Editing a nanobody against the flagellar chaperone FliS

The surface this nanobody covers is built from helices of FliS, the flagellar export chaperone of Desulfuribacillus alkaliarsenatis. It offers a patch of leucine, isoleucine, valine and tyrosine side chains, with polar and charged residues around it. All structures and outcomes here are model predictions, and experiments might show something different.

The target sequence is MKPEEITLLLYQALTKNIEDSIQAIKRKDFGKANQKLQRSNEIVERLGVGINYEAGVIADQLHVLYNYMSDKLFQANVRKDIETCEEVLKITNRIADGWIQSMASHKSGSKLNQAIKKKSSYEEQLDFNMENDKAGYKKSI

The starting nanobody is QVQLVESGGALVQPGGSLRLSCAASGFTSRPPVVRWYRQAPGKEREWVAGMITLINLTSYEDSVKGRFTISRDDARNTVYLQMNSLKPEDTAVYYCNVYDGRDYWGQGTQVTVSS

Here is the predicted structure of the unmutated complex.
């Protein structure tokens, strides 16, 4: 699978897990909400590992933005707060829309898109199955 | 050392306009999350506006939507709050906030809207 396709799958999985967490909160299924928000944080961590730092200062800014998203997902999970989930969803969609447009035009796009693009050492993201919740894998990093 | 300095607060009549500035220094890169808060006498500090700078995503508290605009000048490392159609209830000390893994606050600038 191409690196840009893996990145798209991660954004799609992130969006889906946040959306599922919102629905779980609305129906007061807090066990499911916890599961989906923890998974969302794992996906954000994977996106952070994949940052291409050859993009320069933009890559550092993307790292900080992913950390912001992770902090907010943690807060949302502790508080079961739909508004905080929706904030992270808006950020995710804005980033993903820029990425999708870059893929559709077959251009390298902005410096932001260059920072998002996974390099050739994306085997760790390939090993990241969207449905795989191995806790030991997370700790080994 | 990180430092935030607000300016532009003044006394204005209802319906008037002001632009607040927040000069940021000591950051190694563009601040990723910038916000404005305000605190009226006897009230808690409340969020007014925010921006995720990397993706230019802005958001506003409901009572200021359409009247206030957050923006930034990357060359001057300065964040602005343009305030139009000012009302007496906008009277407060306005604070700049930056998040880059830690929260940083300015000293505040006083805005007074009165006849």
């Amino acid at each position: 699978m191409k690196p840009e396709e893996i990145t798209l799958l991660l954004y799609q999985a992130l969006t889906k897990n946040i959306e599922d967490s919102i629905q779980a909160i609305k129906r007061k299924d807090f066990g499911k909400a916890n599961q989906k928000l923890q998974r969302s944080n794992e996906i954000v961590e994977r996106l952070g590992v994949g940052i291409n730092y050859e993009a320069g200062v933009i890559a550092d800014q993307l790292h900080v933005l992913y950390n912001y998203m992770s902090d907010k997902l943690f807060q949302a999970n502790v508080r079961k707060d739909i508004e905080t989930c929706e904030e992270v969803l808006k950020i995710t969609n804005r980033i993903a829309d820029g990425w999708i447009q870059s893929m559709a035009s077959h251009k390298s796009g902005s410096k932001l898109n260059q920072a998002i693009k996974k390099k050739s050492s994306y085997e760790e993201q390939l090993d990241f199955n969207m449905e795989n919740d191995k806790a030991g894998y997370k700790k080994s990093i | 050392q990180v430092q935030l300095v607000e300016s532009g607060g003044a006394l204005v009549q209802p319906g008037g306009s002001l632009r607040l500035s927040c000069a940021a220094s000591g950051f190694t890169s563009r601040p990723p999350v910038v916000r404005w808060y305000r605190q009226a006498p006897g009230k808690e500090r409340e969020w007014v506006a925010g921006m995720i700078t990397l993706i230019n995503l802005t958001s506003y508290e409901d009572s200021v939507k359409g009247r206030f605009t957050i923006s930034r000048d990357d060359a001057r490392n300065t964040v602005y709050l343009q305030m139009n159609s000012l009302k007496p209830e906008d009277t407060a000390v306005y604070y700049c906030n930056v998040y880059d893994g830690r929260d940083y606050w300015g000293q505040g600038t006083q805005v007074t809207v009165s006849s």

Numbering runs sequentially along each chain, without an antibody scheme. Edited residues always belong to the binder, and their contact partners to the target. Each candidate is made from the best design so far and compared with it.

Would a candidate with Ile52 to Glu, Ile55 to Leu and Asn56 to Glu outcompete the starting design? No, it is predicted to lose heavily. In CDR2, Ile52 rests against the target's Leu65, Tyr68 and Ile91, while Ile55 meets Ile91, Arg94 and Ile95. Both Ile55 and Asn56 make backbone hydrogen bonds to Arg94. The candidate has no reliable pose, so its contacts are unknown, but burying a charge at 52 is a plausible cost.

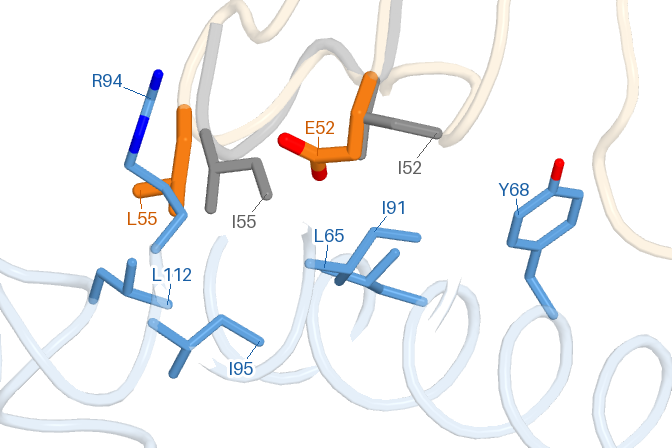
Ile55 to Leu and Ile52 to Glu, with old side chains gray, new ones orange, and target residues including Leu65, Tyr68, Ile91 and Arg94 blue. In every panel, a dashed line is a polar contact in that particular model; only those that persist from model to model count as bonds in the text.

Are Ile52 to Thr and Tyr99 to Thr worth making? Probably not, as predicted binding falls sharply. Tyr99, in CDR3, lies against the target's Tyr68 and hydrogen-bonds to Asp71. No convincing complex emerges, perhaps because threonine is too short to replace that ring and too polar for the hydrophobic site at 52.

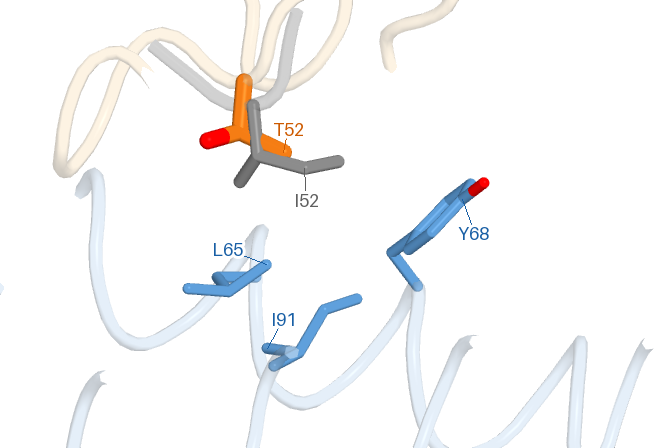
Ile52 to Thr beside the target's Leu65, Tyr68 and Ile91.

Could Ser29 to Gly, Leu54 to Asp and Tyr99 to Ile boost binding? No, they likely reduce it greatly. Ser29 in CDR1 only grazes Gln61, but Leu54 in CDR2 nestles among the target's Ile58, Gln61, Leu62, Leu65 and Leu112. With no dependable new pose, we can only infer that aspartate suits this greasy pocket poorly and that Ile99 misses the bond to Asp71.

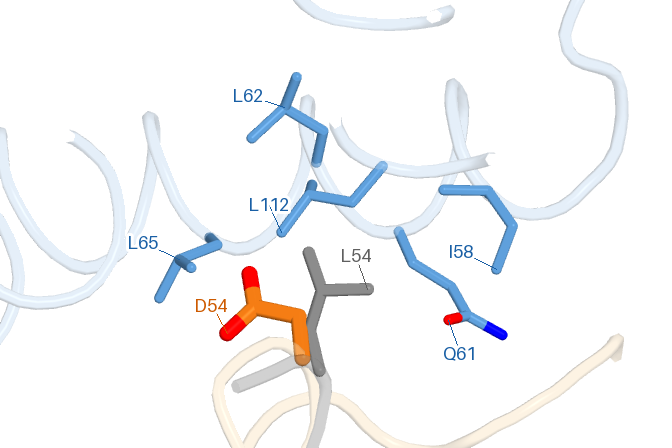
Leu54 to Asp among the target's Ile58, Gln61, Leu62, Leu65 and Leu112.

Should Arg30 to Tyr, Ile55 to Thr and Tyr99 to Trp make binding worse? Yes, far worse by prediction, and the binder's placement becomes uncertain. Arg30 in CDR1 has little contact to lose, just a brush with Gln61. Threonine offers less hydrophobic surface to Ile91 and Ile95, however, and tryptophan may be unable to reach Asp71 as tyrosine does.

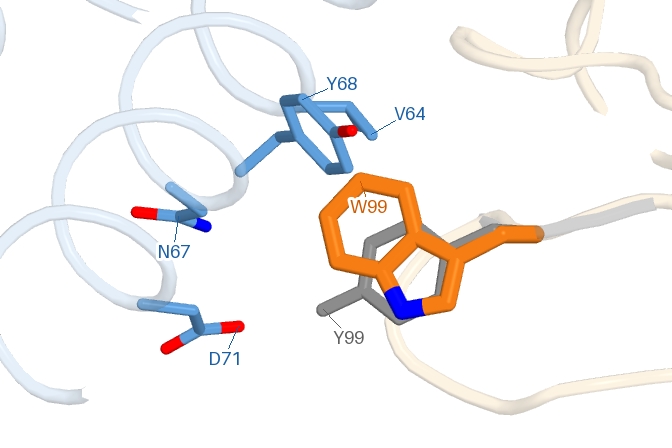
Tyr99 to Trp near the target's Val64, Asn67, Tyr68 and Asp71.

Would Val33 to Tyr with Tyr99 to Met outcompete the best design so far? No, it would plausibly lose by a wide margin. Val33 in CDR1 and Tyr99 both lean on the target's Tyr68, and the edited pair gives no trustworthy pose. A ring at 33 may crowd that spot, while methionine lacks a hydroxyl for Asp71.

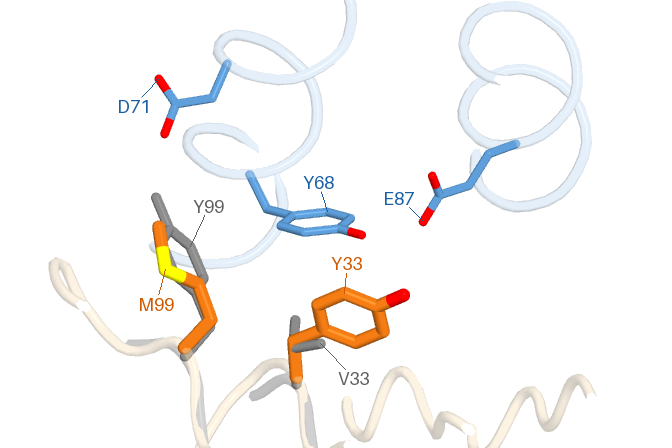
Val33 to Tyr and Tyr99 to Met with the target's Tyr68, Asp71 and Glu87.

What about Pro32 to Leu, Asn56 to Gln and Tyr99 to Asn? A large loss of binding is predicted. Pro32 in CDR1 sits against the target's Val64. Asn56 bonds to Arg94 through its backbone, which glutamine could do in principle. No clear pose survives, and losing the ring at 99 is one possible reason.

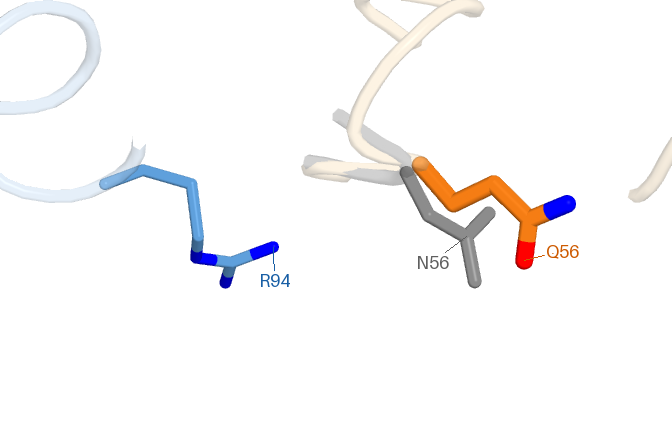
Asn56 to Gln beside the target's Arg94.

Could Ile55 to Leu, Asn56 to Ile and Leu57 to Tyr strengthen binding? No, they likely weaken it severely. Leu57 lies along the target's Lys90, Ile91 and Arg94, so this whole CDR2 stretch meets one helix. The replacements are largely hydrophobic, yet the binder finds no convincing position, which suggests that shape matters here as well.

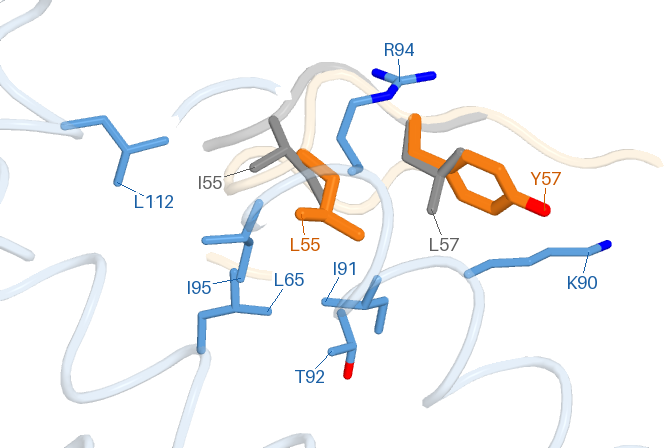
Ile55 to Leu and Leu57 to Tyr near the target's Lys90, Ile91, Arg94 and Ile95.

Should Leu54 to Asn with Tyr99 to Ser bind worse? Yes, it is expected to be much worse, with no reliable pose. Asparagine is close to leucine in size, but its amide would find few partners among the target's Ile58, Leu62 and Leu65. Serine keeps a hydroxyl at 99, probably too far from Asp71.

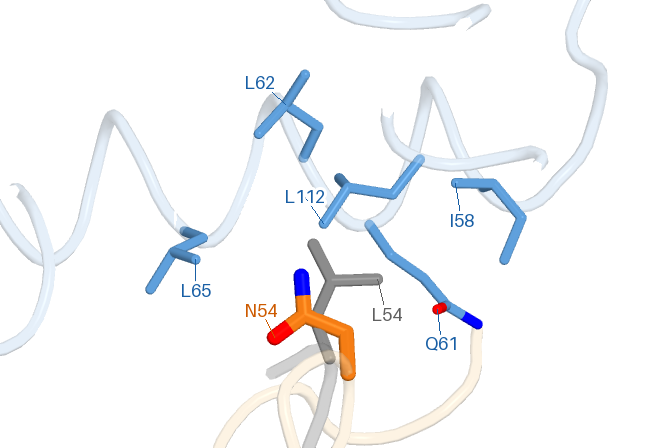
Leu54 to Asn amid the target's Ile58, Gln61, Leu62, Leu65 and Leu112.

Would Arg35 to Asp, Ile52 to Asp and Leu57 to Val compete better for the target? No, the prediction is a heavy loss. Arg35 in CDR1 sits near the target's Lys72, so reversing its charge could ease repulsion. But Asp52 would face hydrophobic partners, and Val57 has less reach. The complex is too uncertain to separate these effects.

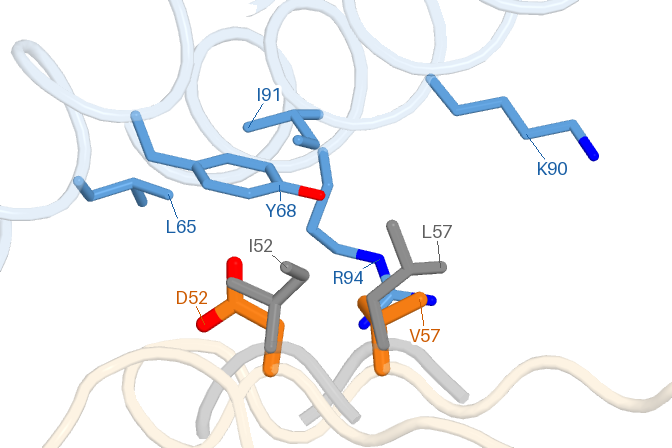
Leu57 to Val and Ile52 to Asp with the target's Leu65, Tyr68, Lys90, Ile91 and Arg94.

Is Leu54 to Asp with Tyr99 to Phe worthwhile? Probably not, since computed binding drops steeply. Phenylalanine keeps a ring for the target's Tyr68 but cannot hydrogen-bond to Asp71. Aspartate again brings charge to the pocket around Leu62, so either edit could explain why no firm pose appears.

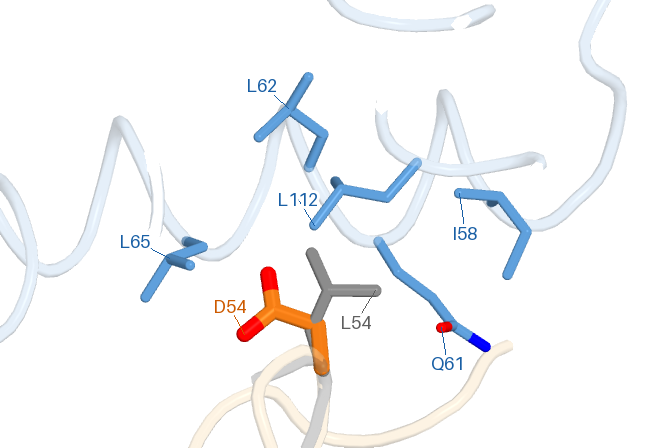
Leu54 to Asp facing the target's Ile58, Gln61, Leu62, Leu65 and Leu112.

Could Arg30 to Leu, Pro32 to Asp and Leu57 to Ala improve affinity? No, it is predicted to fall a long way, and the pose is unresolved. Aspartate would put a charge beside the target's Val64, and alanine removes most of the side chain covering Lys90, Ile91 and Arg94. Both are plausible costs.

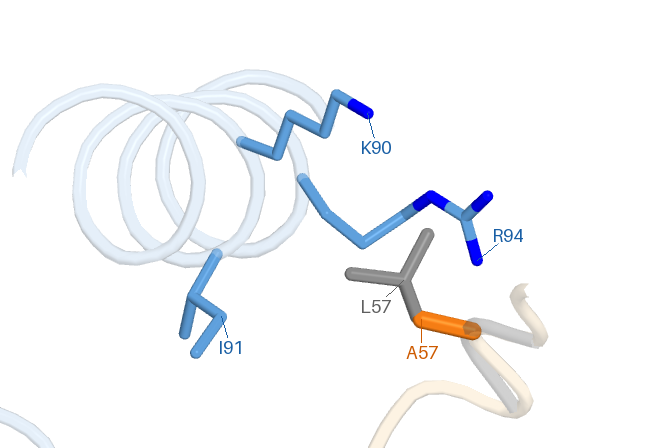
Leu57 to Ala beside the target's Lys90, Ile91 and Arg94.

Should Arg30 to Lys, Val34 to Tyr and Asp100 to Ala bind worse? No, this candidate is predicted to bind better, and it becomes the best design so far. Position 30 still grazes the target's Gln61, position 100 in CDR3 still grazes Val64, and position 34 in CDR1 has no steady contact before or after. These contacts do not explain the gain. All three edits carry forward.

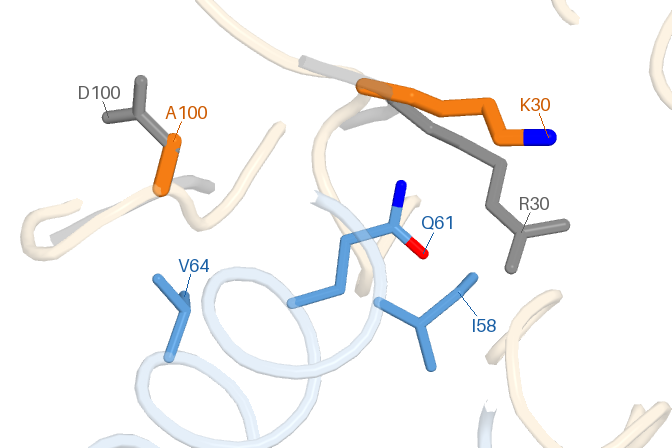
Arg30 to Lys and Asp100 to Ala near the target's Ile58, Gln61 and Val64.

Would Pro32 to Phe, Ile55 to Phe and Ser59 to Val outcompete that design? No, they would plausibly lose badly. Ile55 now fits among the target's Leu65, Ile91, Arg94 and Ile95, while Ser59 in CDR2 skims Lys90. The candidate lacks a dependable pose, and rings at 32 and 55 may simply be too bulky.

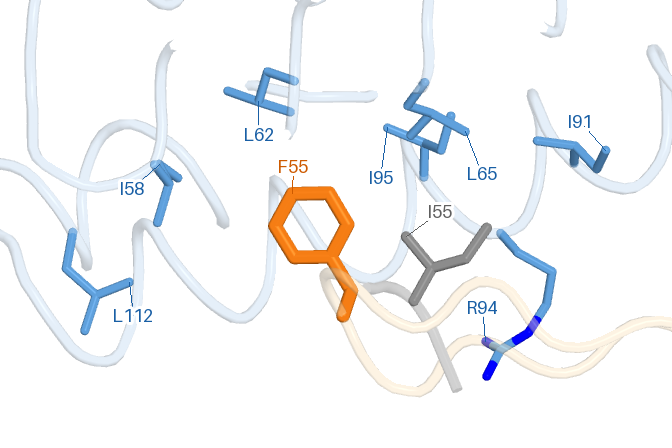
Ile55 to Phe with target residues including Leu65, Ile91, Arg94 and Ile95.

Are Arg35 to Ile, Leu54 to Phe and Tyr99 to Trp worth it? Probably not, for a large fall in binding is predicted. Arg35 now touches and hydrogen-bonds to the target's Tyr68, and Tyr99 spans Val64, Asn67 and Tyr68 while bonding to Asp71. No settled pose results. Isoleucine cannot make the side-chain bond, and the larger rings may overfill their sites.

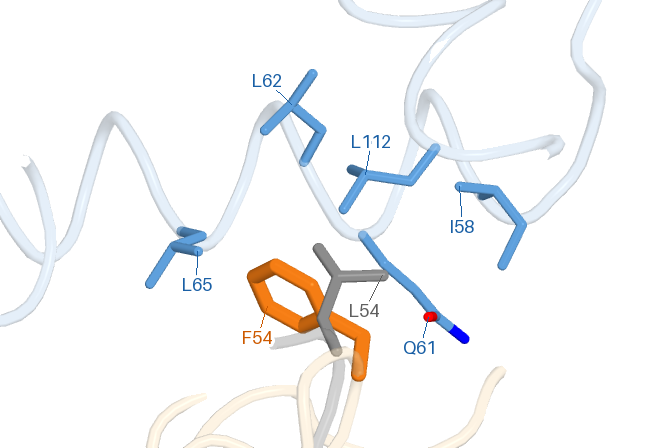
Leu54 to Phe among the target's Ile58, Gln61, Leu62, Leu65 and Leu112.

Could Ser29 to Gln, Lys30 to Asp and Ser59 to Leu boost binding? No, they likely cut it sharply, leaving the placement uncertain. Ser29 has no steady partner, and Lys30 and Ser59 only brush the target's Gln61 and Lys90. Such light contacts do not account for the loss, though Asp30 might be repelled by the target's Asp60.

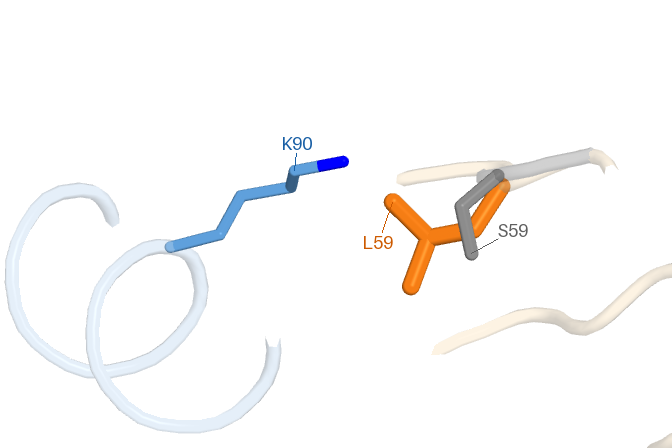
Ser59 to Leu beside the target's Lys90.

Should Pro32 to Glu, Leu57 to Met and Tyr99 to Phe bind worse? Yes, much worse in the model, with no credible pose. Methionine seems a mild replacement against the target's Lys90 and Ile91. Charge beside Val64 and the missing hydroxyl for Asp71 are likelier causes, though neither is tested alone.

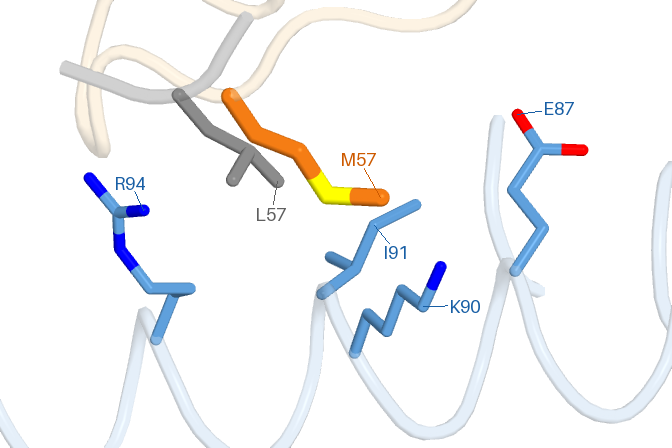
Leu57 to Met near the target's Glu87, Lys90, Ile91 and Arg94.

Would Pro32 to Ser with Val33 to Ile outcompete the best design so far? Yes, it is predicted to win by a wide margin, and both edits carry forward. Position 32 trades the target's Val64 for Gln61. Ile33 keeps Tyr68 and also reaches Leu65, and Lys30 gains a backbone hydrogen bond to Gln61. Small, uncharged serine may let the loop resettle while isoleucine fills a hydrophobic gap, but the credit belongs to the pair.

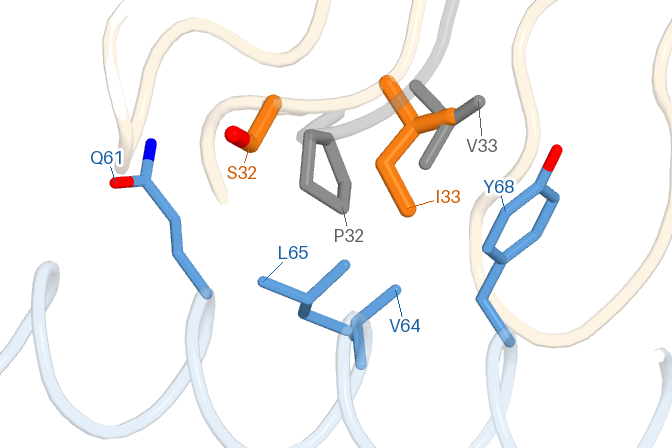
Val33 to Ile and Pro32 to Ser with the target's Gln61, Val64, Leu65 and Tyr68.

Are Arg35 to Lys, Ser59 to Glu and Ala100 to Trp worth making? Probably yes, as a gain in binding is predicted, and all three are kept. Lys35 retains the hydrogen bond to the target's Tyr68 and now rests against it, though Lys72 remains close. Glu59 turns a glancing touch on Lys90 into close contact and a salt bridge. Trp100 covers Asp60, Gln61 and Val64, where alanine only grazed Val64. Nearby, Leu54 gains Leu65 and Leu57 gains Arg94, while Ile55 loses Ile95 and Leu57 loses Ile91. The salt bridge and broader coverage plausibly outweigh those losses.

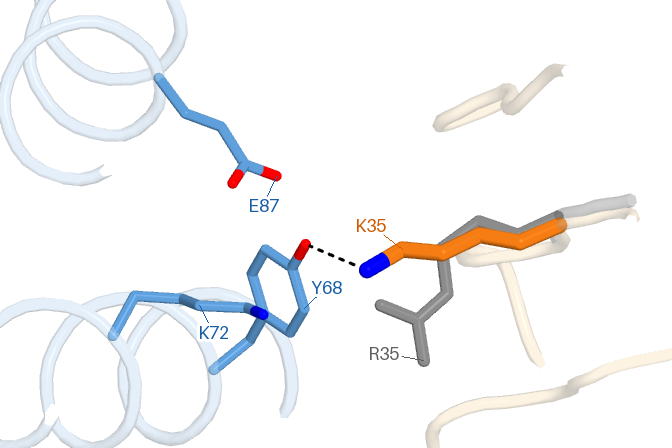
Arg35 to Lys with the target's Tyr68, Lys72 and Glu87.

That candidate is the best overall, predicted to bind far better than the start and with a confidently modelled interface. It carries Lys30, Ser32, Ile33, Tyr34, Lys35, Glu59 and Trp100.

Its sequence is QVQLVESGGALVQPGGSLRLSCAASGFTSKPSIYKWYRQAPGKEREWVAGMITLINLTEYEDSVKGRFTISRDDARNTVYLQMNSLKPEDTAVYYCNVYWGRDYWGQGTQVTVSS

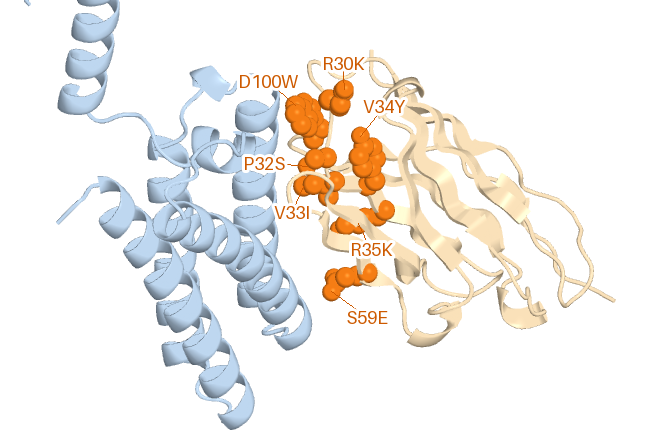
The whole final complex, with the target pale blue, the binder pale orange and side chains that differ from the start as orange spheres.

So what does FliS want from a binder? The predictions favor an aliphatic core, with the binder's Leu54 in the pocket around Leu62, Ile52 and Ile55 on Leu65 and Ile91, Ile33 on Leu65 and Tyr68, and Leu57 along Lys90 and Arg94. They favor keeping the backbone bonds to Arg94, and Tyr99 with its ring on Tyr68 and hydrogen bond to Asp71. Around that core they favor small, polar Ser32 by Gln61, lysines at 30 and 35, an acid at 59 facing Lys90, and a broad ring at 100 over Val64.

They disfavor charged or polar side chains at 52, 54 and 55, rings at 33, 54 and 55, bulk or charge at 32, and replacing Tyr99. Every candidate changes several residues at once, so these preferences are inferred from combinations.